Designing a minibinder against the MgtE intracellular domain

The target is the magnesium transporter MgtE intracellular domain-containing protein from Nonomuraea glycinis.

Target sequence: MLLAHRRDLSPEIRDALADDPDAKVVKSIAPHPGLSEAQLRAMVTRHGARVLAKVAVNPDATAQLLQDLALHRPPVQTRRCRSA

Starting binder sequence: SEEEERREKERKLMRILLSILINLYEMIKNGEASDSDRSYFYQQLLVYFALLIRQGMSEDEAMDTILRRIGMDDPEIRKEVIEYIEEEA

Computed backbone of the complex, before any changes:
Amino acid sequence: MLLAHRRDLSPEIRDALADDPDAKVVKSIAPHPGLSEAQLRAMVTRHGARVLAKVAVNPDATAQLLQDLALHRPPVQTRRCRSA
Amino acid sequence: SEEEERREKERKLMRILLSILINLYEMIKNGEASDSDRSYFYQQLLVYFALLIRQGMSEDEAMDTILRRIGMDDPEIRKEVIEYIEEEA
């Protein structure tokens, strides 16, 4: 059981997990209520499509936010991402 | 009514995504898709799948719906899509 699954997480722990460099950690926290729009955008910008899919089921994610993130065409990867 | 407005906006987003997915599928099938087009296709698939789940579908129902609505008739592309969603979603 991951800490990110607890709905009673403190905002400080939630925010730290949302900023984690590990996509698996961010994927786990992305559906958690209470994350700001700026946090959701930053998580998706950093980690890409699989975090976006988890943001899409977040109860606080608005349709406008999802439209913005889903329809944005990702730039050409710099070095580490293999999807074009 | 906030809930109703949210659902309506989600349905509008899903219609836009489906149009994009259909066009990208045809480009992939015809060998006209760039690497960027393929990446975008798979990104939109994951979002569409998640939205179907949010509308109340099971994962099996959502997968069937995606394959049907896109008209995904190429067996190699179907296999890749199924494997991708099962791995990433």
């Amino acid at each position: 059981m991951l800490l990110a699954h607890r709905r009673d997480l403190s905002p400080e722990i939630r925010d730290a997990l949302a900023d984690d460099p590990d996509a698996k950690v961010v994927k786990s926290i992305a559906p958690h209520p209470g994350l700001s729009e700026a946090q959701l955008r930053a998580m998706v910008t950093r980690h890409g499509a699989r975090v976006l899919a988890k943001v899409a089921v977040n109860p606080d994610a608005t349709a406008q936010l999802l439209q913005d993130l889903a329809l944005h065409r990702p730039p050409v990867q710099t070095r580490r991402c293999r999807s074009a | 009514s906030e809930e109703e407005e949210r659902r309506e906006k989600e349905r509008k987003l899903m219609r836009i995504l489906l149009s994009i997915l259909i066009n990208l599928y045809e480009m992939i099938k015809n060998g006209e898709a760039s690497d960027s087009d393929r990446s975008y296709f798979y990104q939109q698939l994951l979002v569409y799948f998640a939205l179907l789940i949010r509308q109340g579908m099971s994962e099996d129902e959502a997968m069937d719906t995606i394959l049907r609505r896109i008209g995904m008739d190429d067996p190699e592309i179907r296999k890749e899509v199924i494997e991708y969603i099962e791995e990433e979603a």

All structures and binding outcomes described here are computed predictions, not measurements.

The first variant is D37K/R54K, both on the binder's second helix. D37 forms a salt bridge with target R73, and R54 hydrogen bonds to the backbone of target A56, N58 and A61. Predicted binding is weaker, and the starting design remains the parent sequence. The variant has no reliable bound pose. A lysine at 37 would face a like charge, and one at 54 cannot donate hydrogen bonds as widely as arginine, so either edit could be responsible.

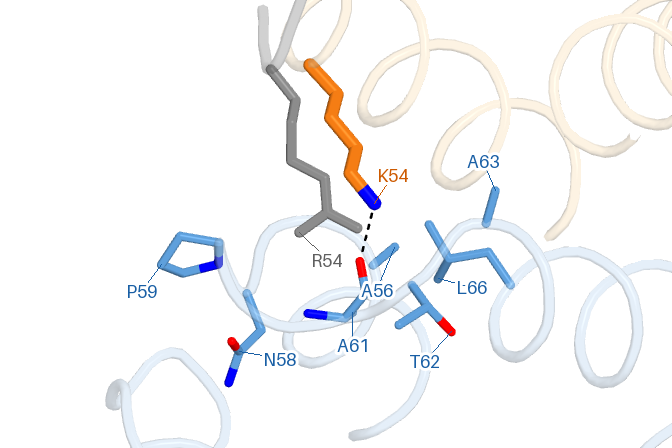
R54K near target A56, N58, A61 and L66, with the old side chain in gray, the new one in orange and target residues in blue. In every panel, a dashed line is a polar contact in that particular model; only those that persist from model to model count as bonds in the text.

D37E/Y84I lengthens the acid that pairs with target R73 and replaces a fourth-helix tyrosine that grazes target A49. This variant is inferior by the score, and its placement on the target is uncertain. Since the charge is preserved, the salt bridge may depend on aspartate's shorter reach, though losing the tyrosine could matter as well.

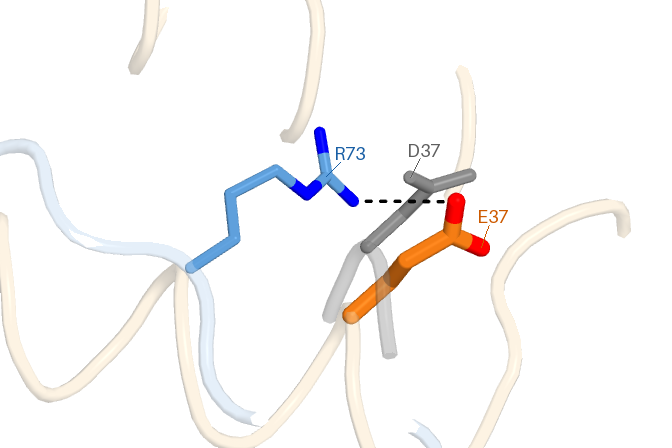
D37E beside target R73.

In Q44L/E59K, the second-helix glutamine rests against target A70 and hydrogen bonds to its backbone, while E59, on the third helix, has no lasting target contact. Predicted affinity increases, and this becomes the parent sequence. L44 gives up the hydrogen bond but still lies against A70, and K59 stays out of contact. A nonpolar side chain plausibly suits the small, nonpolar alanine, but the two edits are not tested separately.

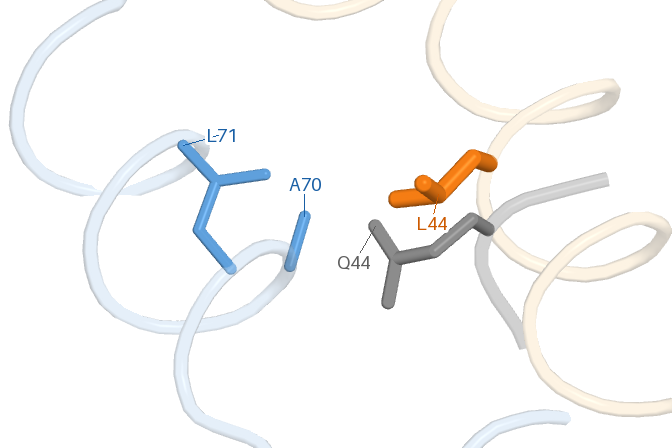
Q44L with target A70 and L71.

Next comes L13W/S34T/A89E. On the binder's first helix, L13 sits against target A63, L66 and Q67. Of the two loop residues, S34 has no regular target contact and A89 only brushes target K54. Predicted binding is much weaker, with no well-defined complex. L13 is the most engaged of these residues, so a likely explanation is that tryptophan is too bulky for its place against the target helix.

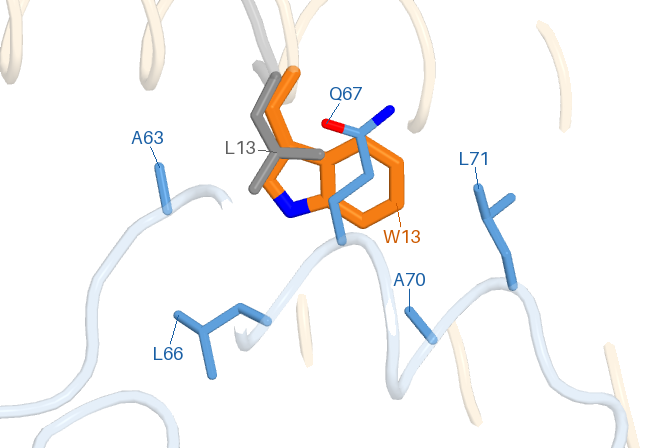
L13W against target A63, L66, Q67, A70 and L71.

L13A/Y40L shrinks that same leucine and replaces Y40, a second-helix residue that hydrogen bonds to the backbone of target A70 and L71 and leans on R73. The pair is predicted to be very harmful, and the binder cannot be placed with confidence. Alanine would remove most of the packing at 13, and leucine has no hydroxyl to offer the target backbone.

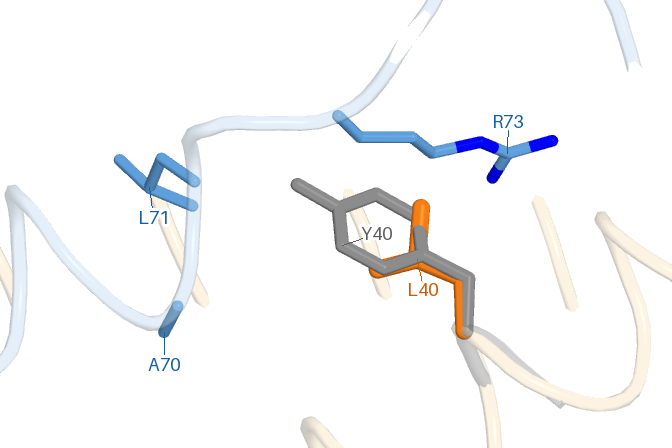
Y40L near target A70, L71 and R73, with the variant overlaid on the parent's pose.

Y40L is then made alone, removing the tyrosine that meets target A70, L71 and R73 while leaving binder L13 intact. Predicted affinity again decreases sharply, and no dependable pose emerges. This edit is therefore enough to explain the previous result, leaving the effect of L13A unknown. This parent sequence appears to rely on the tyrosine's hydrogen bonds or its broad ring.

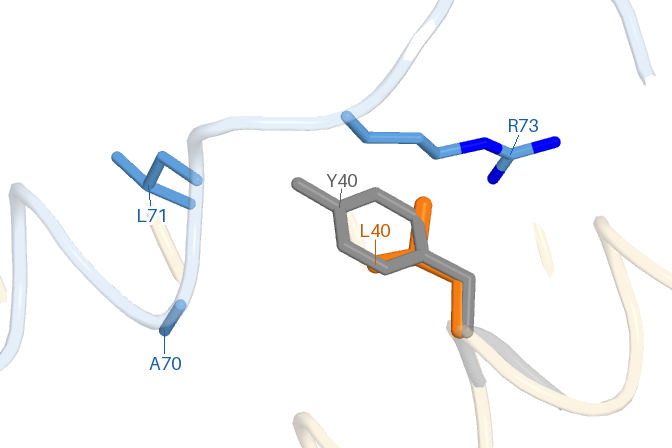
Y40L alone, superimposed on the parent's pose with target A70, L71 and R73.

E10N/L24W/D37Y alters two first-helix residues, E10 at the fringe of target A63 and L24 with no consistent target contact, along with the aspartate paired with target R73. By the score it is far inferior, and its binding mode is unresolved. Tyrosine cannot form the salt bridge, which is one likely cost. A tryptophan at 24 might also disturb the binder's own helix packing.

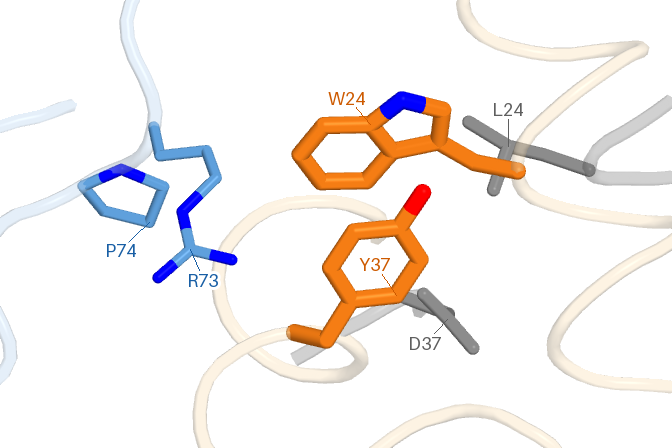
D37Y and L24W, shown with target R73 and P74.

L44M/V47A changes neighbors on one face of the binder's second helix, where L44 contacts target A70 and V47 contacts target L52. Predicted binding is much weaker, and the model finds no convincing pose. Trimming valine to alanine could leave a gap in this nonpolar patch, and flexible methionine may fit less snugly than leucine.

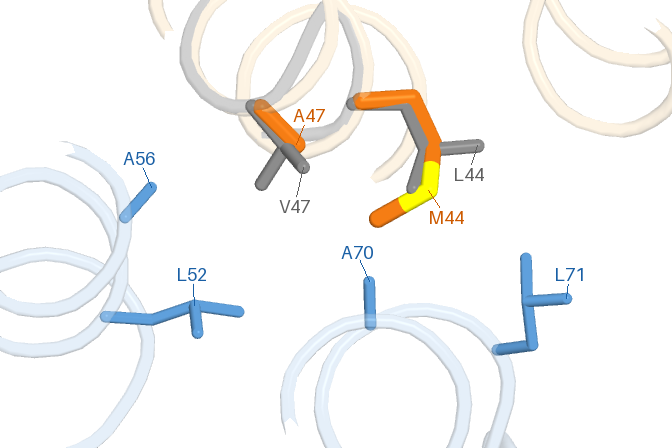
V47A and L44M laid onto the parent's pose, with target L52, A56, A70 and L71.

In L13F/A50G/L51E, the binder's L13 rests on target A63, L66 and Q67, its A50 sits against target A56, and its L51 lightly touches target L66. The combination is predicted to be very harmful and yields no trustworthy complex. Each edit has a plausible cost: phenylalanine may crowd the target helix, glycine removes a methyl group and destabilizes helices, and glutamate brings a charge near a leucine.

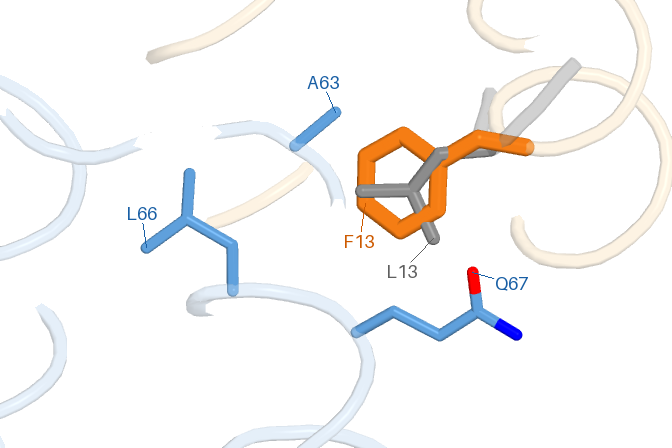
L13F overlaid on the parent's pose beside target A63, L66 and Q67.

K9M/Y40Q/R54V replaces a first-helix lysine that skims target A63, the tyrosine by target A70, L71 and R73, and the arginine that hydrogen bonds to the backbone of target N58 and A61. Predicted affinity decreases greatly, with no reliable pose to inspect. Glutamine lacks the ring and valine has no side-chain donor, so both ends of the second helix's contact surface may loosen together.

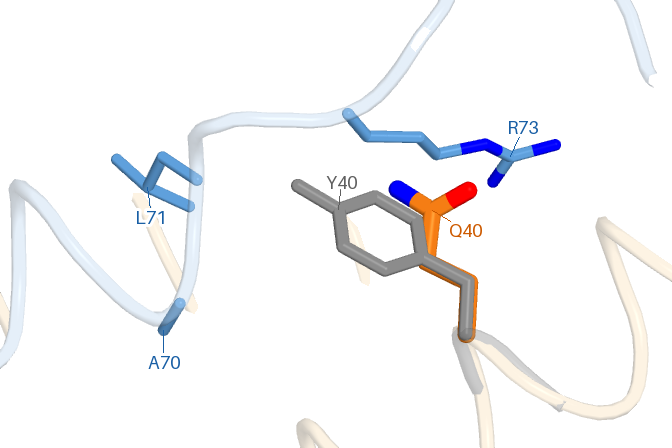
Y40Q placed on the parent's pose, near target A70, L71 and R73.

D37Q/R54A neutralizes the binder aspartate that pairs with target R73 and truncates the arginine that reaches the backbone of target N58 and A61. The variant is far inferior by the score, and its position on the target is unclear. Glutamine cannot supply the charge, and alanine cannot supply the hydrogen bonds. This suggests that at least one of these polar contacts is important.

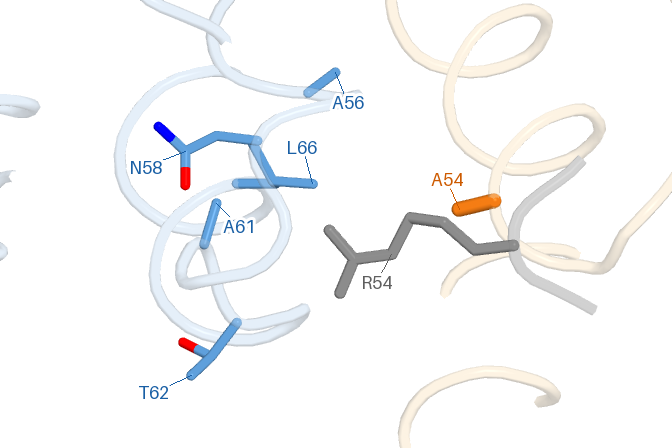
R54A with target A56, N58, A61, T62 and L66.

Q43E/L44A edits the middle of the binder's second helix. Q43 lies against target A49 and L52 and hydrogen bonds to the backbone of A70, which L44 also touches. Predicted binding is far weaker, and no clear pose results. Glutamate has glutamine's shape but cannot donate a hydrogen bond to a backbone carbonyl, and its charge would sit among nonpolar residues. Alanine at 44 would also cover less of the target.

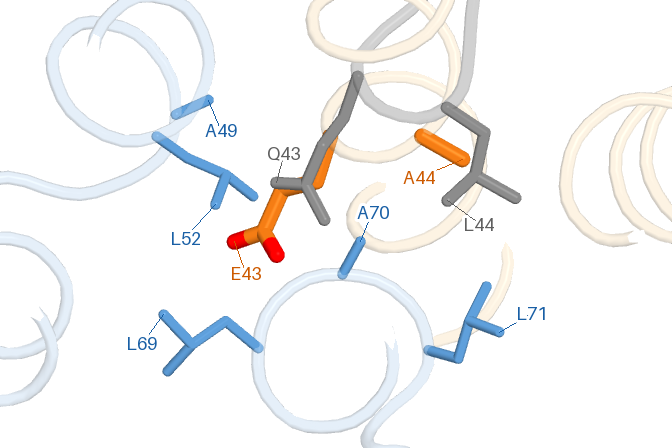
Q43E and L44A among target A49, L52, L69, A70 and L71.

In K9E/L44I/E80V, K9 grazes target A63, L44 rests on target A70, and E80, on the fourth helix, has no persistent target contact. Together the edits are predicted to be helpful, and all are carried into the parent sequence. E9 still grazes A63, I44 still meets A70 and V80 remains out of steady contact, while binder E88 loses a salt bridge with target K27. These contacts do not explain the gain.

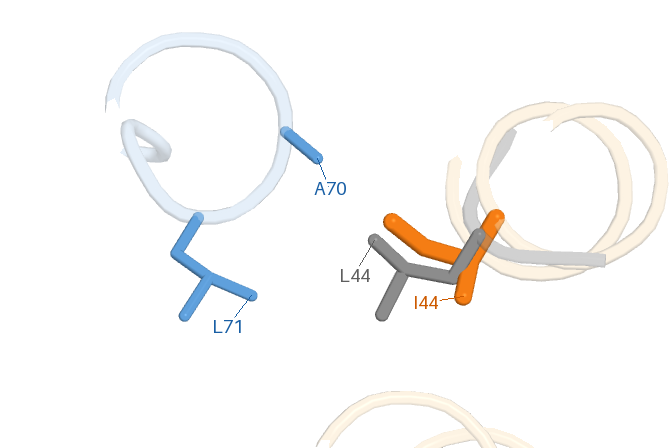
L44I beside target A70 and L71.

E9F/S36E/L46M changes the glutamate at the edge of target A63 and two second-helix residues. S36 hydrogen bonds to target R73 through both backbone and side chain, and L46 lies against target A53. Predicted affinity decreases steeply, and the complex is poorly defined. An acid near arginine might seem attractive, but glutamate may be too long for the close approach serine makes. The other edits could contribute too.

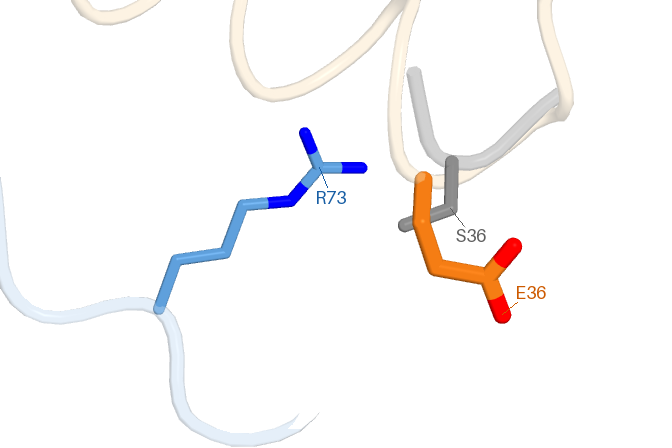
S36E with target R73, the variant laid onto the parent's pose.

I20H is a single edit on the binder's first helix, where isoleucine only just reaches target L71. Predicted binding is stronger, and H20 joins the parent sequence. The histidine settles against L71, binder L17 gains contact with it, and binder I44 shifts to it from target A70. Binder Q43 also adds a hydrogen bond to the backbone of target L69. The flat ring probably helps the two binder helices close around L71.

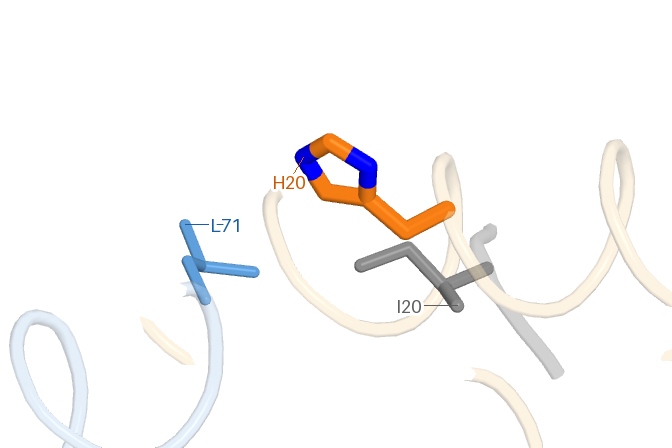
I20H next to target L71.

Y40L/E88M revisits the tyrosine, which now hydrogen bonds to the backbone of target L71 and touches L71, R73 and P74. It also replaces E88, near the binder's C terminus, which brushes target R50. The variant is superior by the score and becomes the parent sequence. L40 lies against L71 and R73 without the hydrogen bond, and M88 packs against target A49 and R50. Binder L17 and Q43 gain contact with target A70, and binder S39 with P74, while Q43 leaves A49.

Y40L alone was predicted to be very harmful in an earlier parent sequence. The tighter packing around target L71 since then may make the tyrosine dispensable, or M88 may outweigh its loss. The variants do not distinguish these explanations.

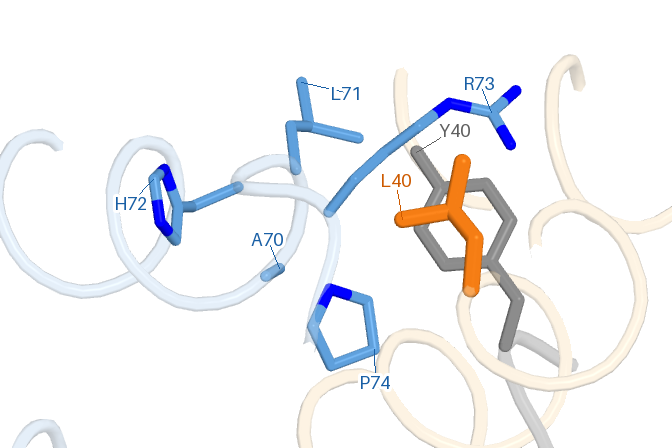
Y40L with target A70, L71, H72, R73 and P74.

E10D/Y84F makes conservative changes at the rim, where binder E10 skims target A63 and binder Y84 skims target A49. Predicted binding is weaker, so neither edit is kept. D10 still reaches A63 lightly, but F84 has no stable target contact, and binder I44 loses contact with target A70. Removing the hydroxyl, or introducing aspartate, a poorer helix former, may shift the binder enough to affect central packing.

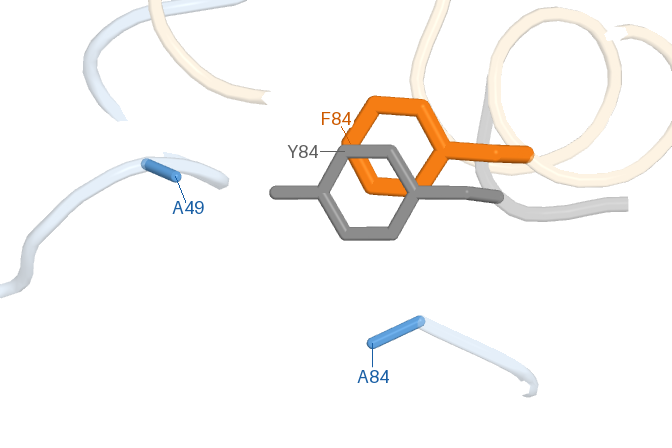
Y84F near target A49 and A84.

L40M exchanges the binder leucine that rests on target L71 and R73 for a longer, unbranched side chain. The edit is predicted to be harmless but no real improvement, and the parent sequence keeps leucine. M40 retains those contacts and reaches target P74, and binder R54 gains contact with target L66. In this setting, either nonpolar side chain seems to cover the site adequately.

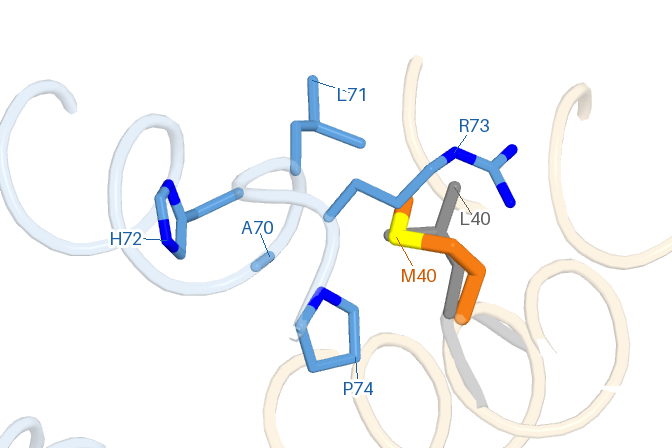
L40M with target A70, L71, H72, R73 and P74.

The best design overall is the one produced by Y40L/E88M, which differs from the start by K9E/I20H/Y40L/Q44I/E59K/E80V/E88M. Its predicted binding is much stronger than that of the starting design, and its interface is modelled with confidence.

Final binder sequence: SEEEERREEERKLMRILLSHLINLYEMIKNGEASDSDRSLFYQILLVYFALLIRQGMSKDEAMDTILRRIGMDDPEIRKVVIEYIEEMA

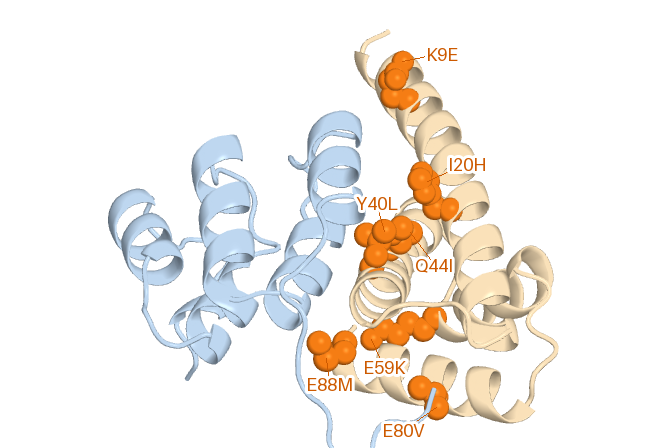
The final complex, with the target in pale blue, the binder in pale orange and side chains that differ from the start as orange spheres.

The predictions favor a close-fitting, largely nonpolar surface over target L52, A56, L66, A70 and L71. Binder L13, L17, I44, V47 and A50 provide it, with H20 against L71 as the one gain traced to a single edit. At the edge, M88 covers target A49 and R50, and binder E87 forms a salt bridge with that arginine. Binder position 40 depends on context: the earlier design favors tyrosine over leucine, whereas leucine and methionine serve about equally once H20, I44 and M88 are present.

Around this surface, the predictions favor keeping specific polar groups on the binder: a small S36 and a short, acidic D37 for target R73, a neutral amide at Q43 for the backbone of target L69, A70 and H72, and R54 for the backbone of target A56, N58 and A61. They argue against aromatic residues at binder position 13, shrinking 44, 47 or 50, placing acids at 36, 43 or 51, and replacing D37 or R54. These cautions come from combined edits, so each is less certain on its own.